# Designing a minibinder against an HTH cro/C1-type domain

A binder for this site has to cover nonpolar side chains and exposed backbone while accommodating the charged and polar groups around them. Burying carbon is generally favorable, but burying a polar group without a partner carries a cost. The target is an HTH cro/C1-type domain-containing protein from Gammaproteobacteria, and the binder is a 90-residue helical miniprotein. All structures and outcomes here are model predictions, and none has been tested experimentally.

Target sequence: MKGFFPVQCTTTLHKIGLLVKEARLRLSIRQVDLAEQADISLRAVRHIEAGNAEGVSLRDFMMALFTLGITDRVFQSLNEDPAFTSRFLDTAGDKRVRLPKSRSEDF

Starting binder: HWLDRIIRAIERLIRRVRDERLRRLLEEALEAARAAREAVESGSPESGERMDEFLSRMLEAQSEASRLGDPEVAFTLGVLMVRAAREYSQ

The two are predicted to dock like this:
């Protein structure tokens, strides 16, 4: 085993990989076609779709999503889970919700 | 020449897209692409700003195509944006 990677992270990457594969197959293009159009390696595409994206650079990961036009869909699915987003905010601090661009010194 | 190909691809998308909002976003992207082409071809110091505006319009159109469930338009726009960014940087 080359490194530790929590199973929850693997599960999430597997779900994202299924969405990437589904999007590619709906377009009727090959993995090599996506790799070429997204400016990433075929190995990166194979790893992403298989859910083995642990070692794929963030740049390559995002390029696959961006080129397919599913970035909002993928992140919307992850970021729209109120339990995930709410638990992050609850763990991090205050009862008040703050938007990222708001000034924090407004008390 | 690469902006000419991108402009023609956007024109083709406008002709086949039926959704009024998506067509309007594509038309805005087309006008921004034409302005970027002029700035790039003339060596204008504003070429970076024109390219940024063009890519912003393209991104808005891609987001709308994705919301409408039109993966072929969304993919086409993604490919064009990748090509445009690559060509402009080199």
């Amino acid at each position: 085993m080359k490194g530790f990677f929590p199973v929850q992270c693997t599960t999430t990457l597997h779900k994202i990989g299924l969405l990437v594969k589904e999007a590619r197959l709906r377009l009727s293009i090959r993995q090599v076609d996506l790799a070429e159009q997204a400016d990433i390696s075929l190995r990166a595409v194979r790893h992403i779709e298989a859910g083995n994206a642990e070692g794929v650079s963030l740049r390559d990961f995002m390029m696959a999503l961006f080129t397919l036009g599913i970035t909002d869909r993928v992140f919307q699915s992850l970021n729209e889970d109120p339990a995930f987003t709410s638990r992050f905010l609850d763990t991090a601090g205050d009862k008040r919700v703050r938007l990222p661009k708001s000034r924090s010194e407004d008390f | 020449h690469w902006l000419d190909r991108i402009i023609r691809a956007i024109e083709r998308l406008i002709r086949r897209v039926r959704d009024e909002r998506l067509r309007r976003l594509l038309e805005e992207a087309l006008e921004a692409a034409r302005a970027a082409r002029e700035a790039v071809e003339s060596g204008s110091p504003e070429s970076g700003e024109r390219m940024d505006e063009f890519l912003s319009r393209m991104l808005e159109a891609q987001s709308e195509a994705s919301r409408l469930g039109d993966p072929e338009v969304a993919f086409t726009l993604g490919v064009l944006m990748v090509r445009a960014a690559r060509e402009y940087s080199q």

In the starting design, helix 4 supplies most of the interface. Its Phe75 lies among the target's Leu27, Ile29, Gln37, Thr67 and Leu68, while binder Met81 and Val82 meet the target's Phe66. From helix 3, binder Gln62 and Ser66 hydrogen-bond to the target backbone. Each design is compared with the working design, meaning the best one so far.

## The Asp39 edge

The Arg86→Tyr variant is predicted to bind the target worse. Binder Arg86, late in helix 4, forms a salt bridge with the target's Asp39. Tyrosine replaces that flexible, positive side chain with a bulky neutral ring, and the model no longer places the binder reliably. The swap is dropped.

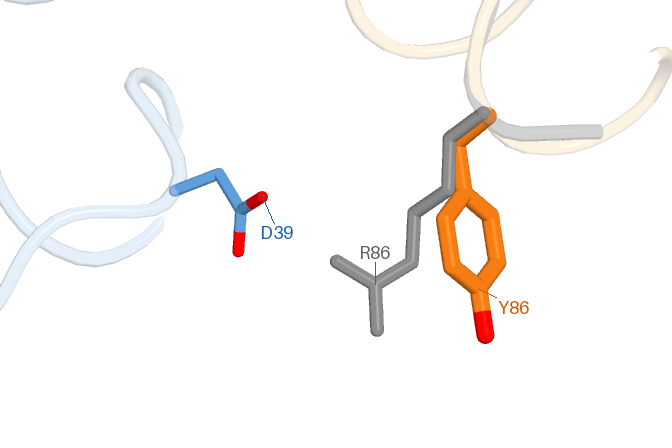
Arg86→Tyr near Asp39, overlaid on the earlier pose, with the old side chain in gray, the new one in orange and target residues in blue. Each close-up shows one of several predicted models, with close polar atoms joined by dashes; the description keeps to bonds found in a majority of the models.

The Arg86→His mutant looks like a wash in the prediction. Histidine makes no consistent contact with the target, so the Asp39 salt bridge appears dispensable. Tyrosine's problem may therefore be its size or shape more than the missing charge. The working design keeps Arg86.

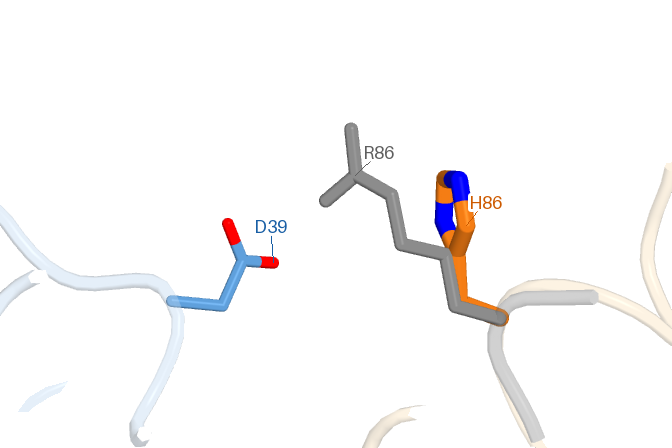
Arg86→His beside the target's Asp39.

## Around Phe66 and the target backbone

If the binder acquires Gly78→Ser, the complex is expected to be less stable. Binder Gly78, in helix 4, only grazes the target's Phe66 and Thr67, and with serine the binding mode becomes uncertain. The helix may approach too closely here to admit even a small polar side chain. Glycine stays.

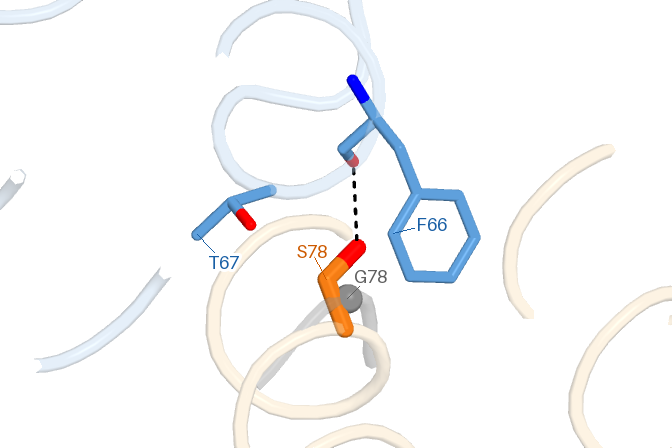
Gly78→Ser with the target's Phe66 and Thr67.

Predicted binding strength for the Gln62→Ser variant is lower than for the working design. From helix 3, binder Gln62 hydrogen-bonds to the backbone of the target's Phe66 and rests against Gly69. Serine is probably too short to do either, and no dependable pose emerges. Gln62 is retained.

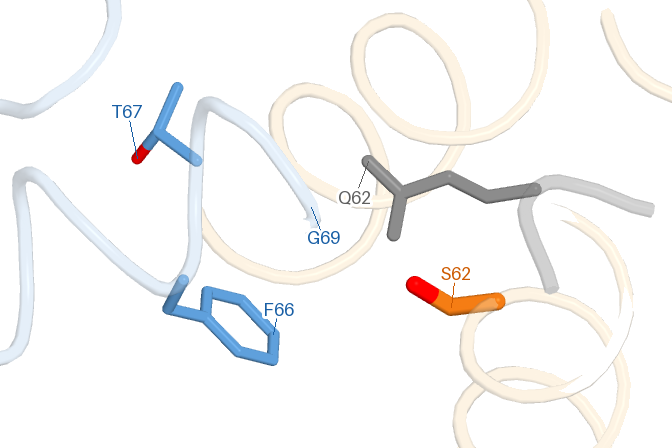
Gln62→Ser with the target's Phe66, Thr67 and Gly69.

## The Leu27–Leu68 pocket and its neighbors

The Phe75→Leu variant binds worse in the model. Binder Phe75 spans the pocket running from the target's Leu27 and Ile29 to Thr67 and Leu68. Leucine is also nonpolar but lacks the ring's reach and flat face, which may explain why the binder no longer settles into a clear position.

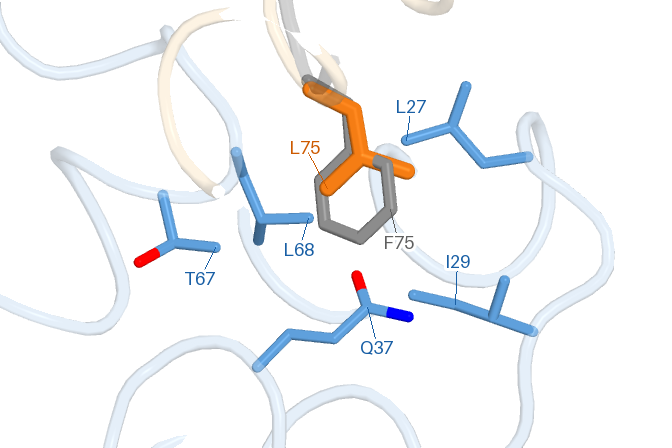
Phe75→Leu among the target's Leu27, Ile29, Gln37, Thr67 and Leu68.

The Phe75→Val mutant looks like a step backward in the prediction, again without a reliable pose. Valine is shorter still, and its branching near the backbone is less suited to a helix. Hydrophobicity alone seems insufficient for this pocket, and neither aliphatic swap is kept.

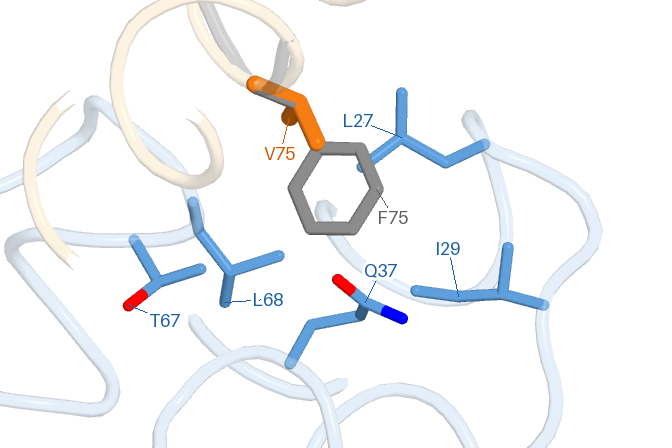
Phe75→Val overlaid on the earlier pose, with the target's Leu27, Ile29, Gln37, Thr67 and Leu68.

With Ala74→Arg in the binder, the modelled complex is less stable. Ala74, in helix 4, sits just within reach of the target's Thr67, Leu68 and Gly69. A long, charged side chain could crowd that stretch, though the variant's pose is too uncertain to confirm it. Alanine remains.

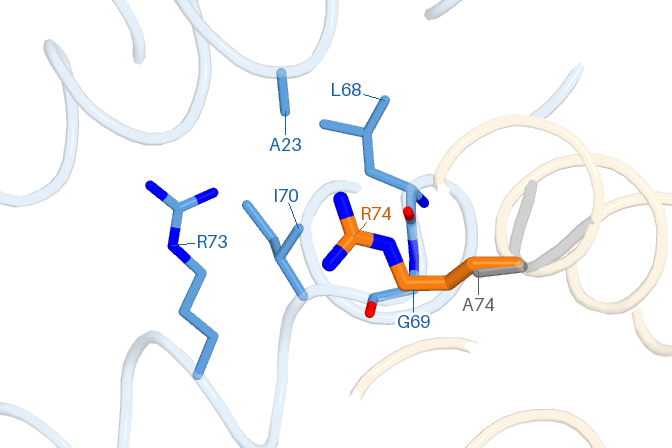
Ala74→Arg overlaid on the earlier pose, near the target's Leu68, Gly69, Ile70 and Arg73.

For Pro71→Glu/Phe75→Leu/Met81→Trp, computed binding strength falls below that of the working design. In helix 4, binder Pro71 skims the target's Arg26 and Leu27, Phe75 fills the pocket, and Met81 leans on the target's Phe66. The variant has no well-defined pose and is discarded. Since Leu75 is already unfavorable alone, this says little about the other two swaps.

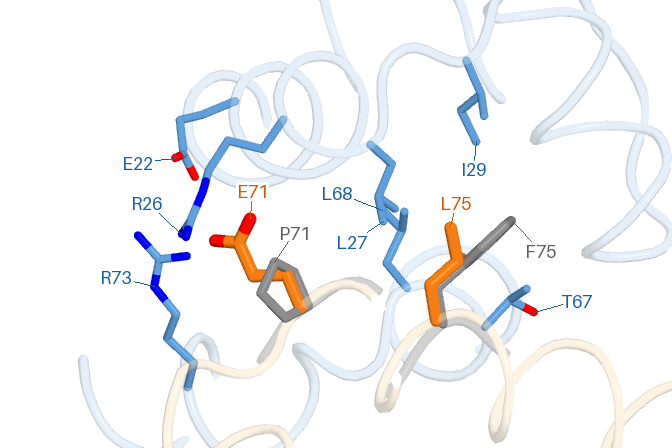
The Phe75→Leu and Pro71→Glu swaps overlaid on the earlier pose, with the target's Arg26, Leu27, Ile29, Thr67 and Leu68.

The Ala74→Arg/Val82→Leu/Arg83→Leu variant is expected to bind worse. Besides repeating the Arg74 swap, it enlarges binder Val82, which touches the target's Met63 and Phe66, and removes the group with which binder Arg83 hydrogen-bonds to the target's Gln37. The model cannot place it with confidence. Arg74 could account for that by itself, so the leucines remain unjudged, and all three swaps are dropped.

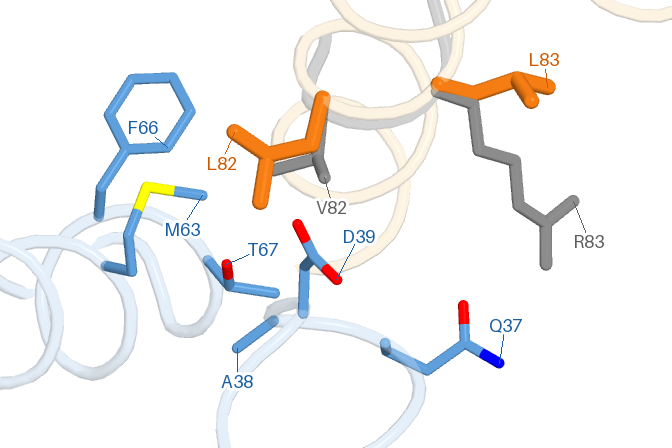
The Val82→Leu and Arg83→Leu swaps overlaid on the earlier pose, with the target's Gln37, Met63 and Phe66.

The Phe75→Tyr mutant looks like an improvement in predicted binding. Tyrosine meets the same target residues as phenylalanine: Leu27, Ile29, Gln37, Thr67 and Leu68. Its hydroxyl may suit the pocket's partly polar rim, but no new hydrogen bond appears, so the contacts do not explain the gain. Tyr75 enters the working design.

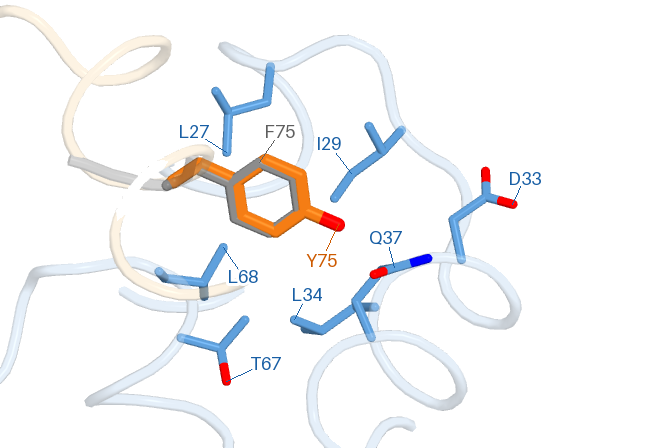
Phe75→Tyr with the target's Leu27, Ile29, Asp33, Gln37, Thr67 and Leu68.

## The Met63 patch

Should the binder take on Val82→Thr, the complex is predicted to be less stable. Valine contacts the target's Met63 and Phe66, whereas threonine keeps Met63, loses Phe66 and picks up Ala38. The two side chains have similar shapes, so the likely cost is putting a hydroxyl against a nonpolar patch. Val82 stays.

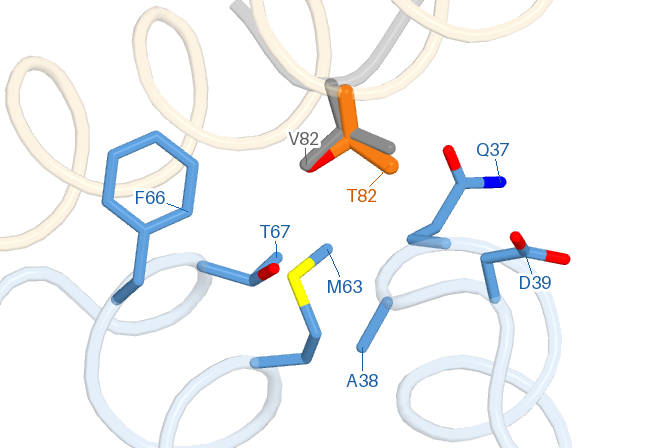
Val82→Thr with the target's Ala38, Met63 and Phe66.

## Arg26 and the adjoining pocket

Binding strength for the Pro71→Glu variant is modelled as higher than for the working design. Where proline made only glancing contact with the target's Arg26 and Leu27, glutamate lies along Arg26 and forms a salt bridge with it. That charge pairing plausibly drives the gain. Glu71 is carried forward, a reminder that a swap from an unfavorable combination can still help alone.

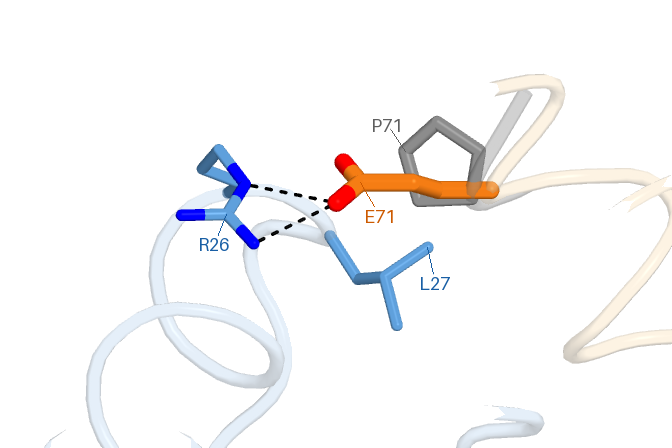
Pro71→Glu beside the target's Arg26 and Leu27.

The Glu71→Ile/Glu72→Ile/Tyr75→Trp variant is predicted to bind worse. Binder Ile71 touches the target's Arg26 and Leu27 but cannot form the salt bridge, and Ile72 only brushes Leu27, which Glu72 contacted more fully. Trp75 keeps the pocket contacts and adds the target's Leu34. The lost charge pair is a reasonable suspect, but the effects cannot be separated, and none of the swaps is kept.

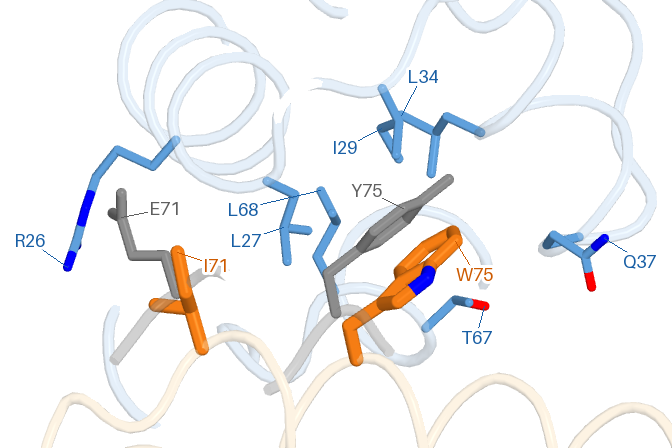
The Tyr75→Trp and Glu71→Ile swaps with the target's Arg26, Leu27, Ile29, Leu34 and Leu68.

## Across helices 3 and 4

The Gln62→Glu/Tyr75→Phe/Arg86→Met mutant looks like a large step backward in the model, with no trustworthy pose. Binder Glu62 lacks the amide that can donate a hydrogen bond to the backbone of the target's Phe66. Phe75 removes the hydroxyl from the pocket, and Met86 cannot pair with the target's Asp39. Any of these may contribute, and the set is rejected.

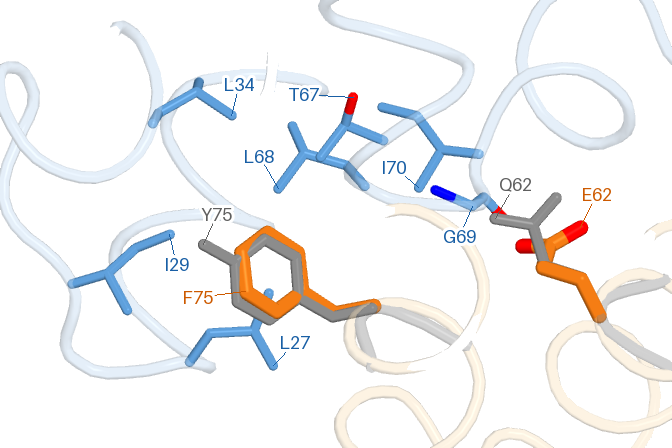
The Tyr75→Phe and Gln62→Glu swaps overlaid on the earlier pose, with the target's Leu27, Ile29, Thr67, Leu68 and Gly69.

With Tyr75→Phe alone, the complex is computed to be less stable. The ring keeps the same target neighbors, so the contacts again offer no explanation, but the preference for tyrosine now holds in both directions and Tyr75 stays. The loss is smaller than for the triple swap, suggesting that Glu62, Met86 or both add to the damage there.

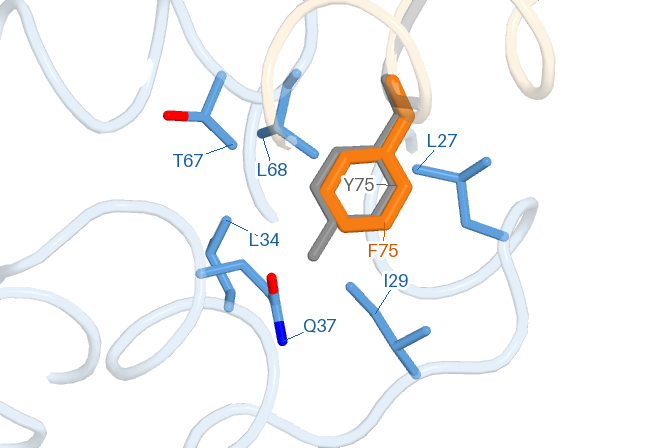
Tyr75→Phe with the old binder overlaid on the new pose, among the target's Leu27, Ile29, Gln37, Thr67 and Leu68.

Predicted binding strength for the Ala85→Ser variant is higher than for the working design. Neither side chain at this helix 4 position makes steady contact with the target, so the interface gives no reason for the gain. An indirect effect on the binder is possible. Ser85 is adopted.

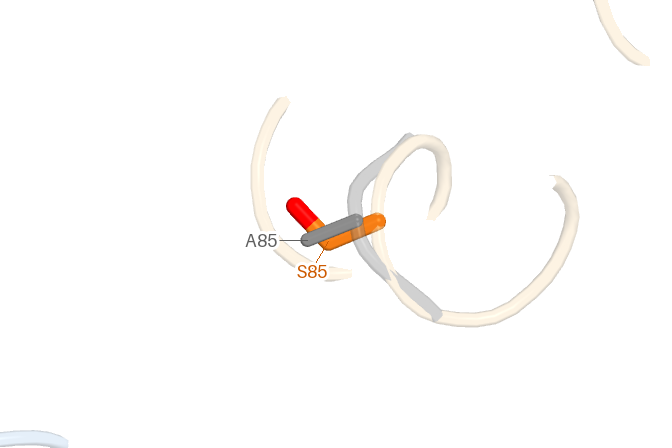
Ala85→Ser, with no target residue close enough to be drawn.

The Leu59→Val/Met81→Trp/Arg86→Lys variant is expected to bind the target better. In helix 3, binder Val59 rests against the target's Phe66, which leucine hardly reached. Trp81 takes over methionine's contact with the same ring, and Lys86 preserves the salt bridge to the target's Asp39.

Other binder residues adjust: Gln62 trades its nonpolar contact with Gly69 for one with Phe66, Tyr75 leaves Gln37, and Val82 leaves Phe66. A better enclosure of the target's Phe66 is a plausible explanation, but no single swap can take the credit. All three join the working design.

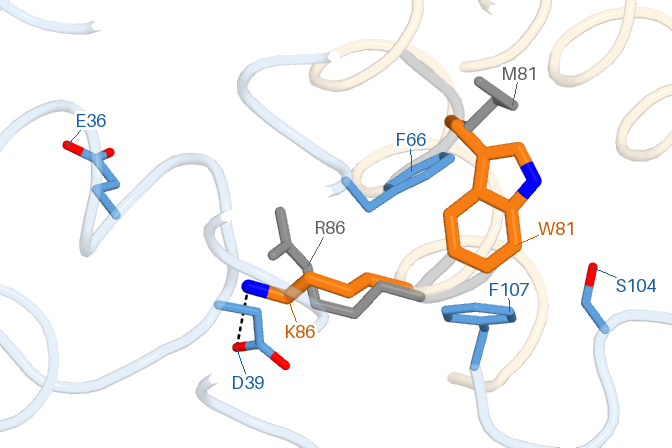
The Met81→Trp and Arg86→Lys swaps with the target's Glu36, Asp39, Phe66 and Phe107.

The Lys86→Arg mutant looks about even with the working design in the prediction. Arginine still touches the target's Asp39, though without lysine's salt bridge. As with histidine earlier, losing that bridge has little apparent effect, and the preceding gain probably owes more to Val59, Trp81 or both. Lys86 remains.

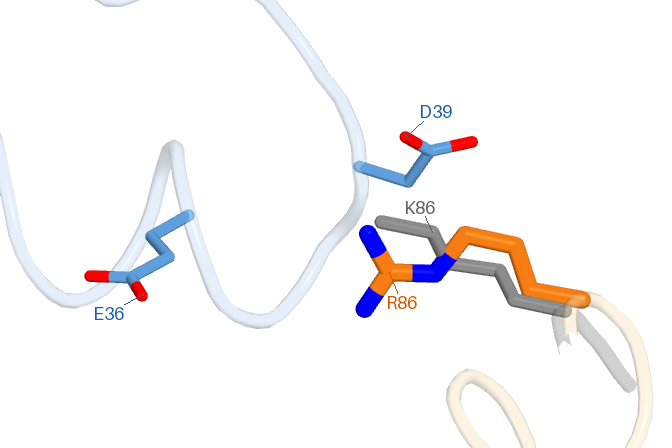
Lys86→Arg near the target's Glu36 and Asp39.

Assuming the binder acquires Gln62→Trp, the predicted complex is less stable. Tryptophan retains both the backbone hydrogen bond and the nonpolar contact with the target's Phe66, and it also reaches Gly69 and Thr71. However, binder Val59 loses its contact with Phe66, so the larger ring may disturb the surrounding fit. Gln62 is kept.

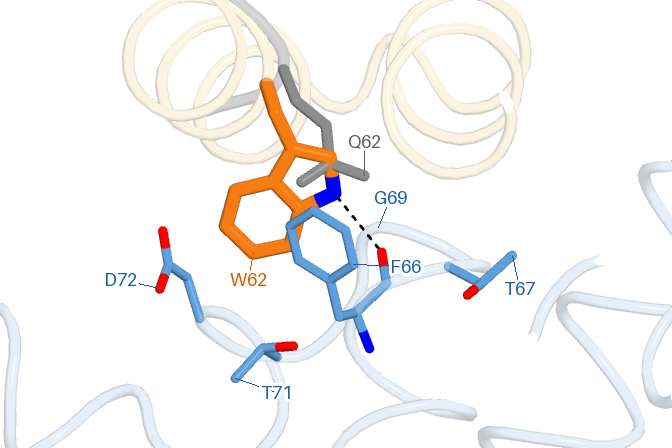
Gln62→Trp with the target's Phe66, Gly69 and Thr71.

## The assembled interface

The best design overall carries Leu59→Val/Pro71→Glu/Phe75→Tyr/Met81→Trp/Ala85→Ser/Arg86→Lys. It is predicted to bind far better than the starting design, and its interface is modelled with confidence.

Final binder: HWLDRIIRAIERLIRRVRDERLRRLLEEALEAARAAREAVESGSPESGERMDEFLSRMVEAQSEASRLGDEEVAYTLGVLWVRASKEYSQ

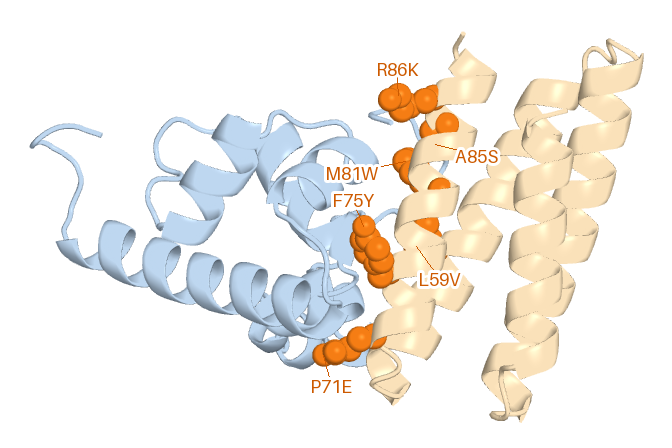
The whole final complex, with the target in pale blue, the binder in pale orange and the side chains that differ from the start as orange spheres.

## What this target wants

The predictions favor an aromatic side chain at binder position 75, in the pocket formed by the target's Leu27, Ile29, Thr67 and Leu68. Tyrosine is preferred to phenylalanine, while tryptophan appears only in an unfavorable combination. Nearby, they favor glutamate at binder position 71 to pair with the target's Arg26.

Around the target's Phe66, the favored arrangement is binder Val59 and Trp81, evaluated only together, plus Gln62, whose medium-length amide reaches the backbone. Binder position 82 does better with nonpolar valine than with threonine against the target's Met63. Serine is favored over alanine at position 85 for reasons that remain unclear.

The binder also keeps Ser66 bonded to the backbone of the target's Gly69, Glu72 against Leu27, and Val79 and Arg83 at Gln37, though none is tested on its own. Position 86 is more forgiving: lysine can pair with the target's Asp39, but that bridge appears optional.

The predictions argue against leucine or valine at binder position 75, serine or tryptophan at 62, and tyrosine at 86. They also favor leaving Ala74 and Gly78 small where helix 4 passes close to the target. Extra contacts alone are a poor guide here, since a larger side chain can touch more of the target and still lower predicted binding.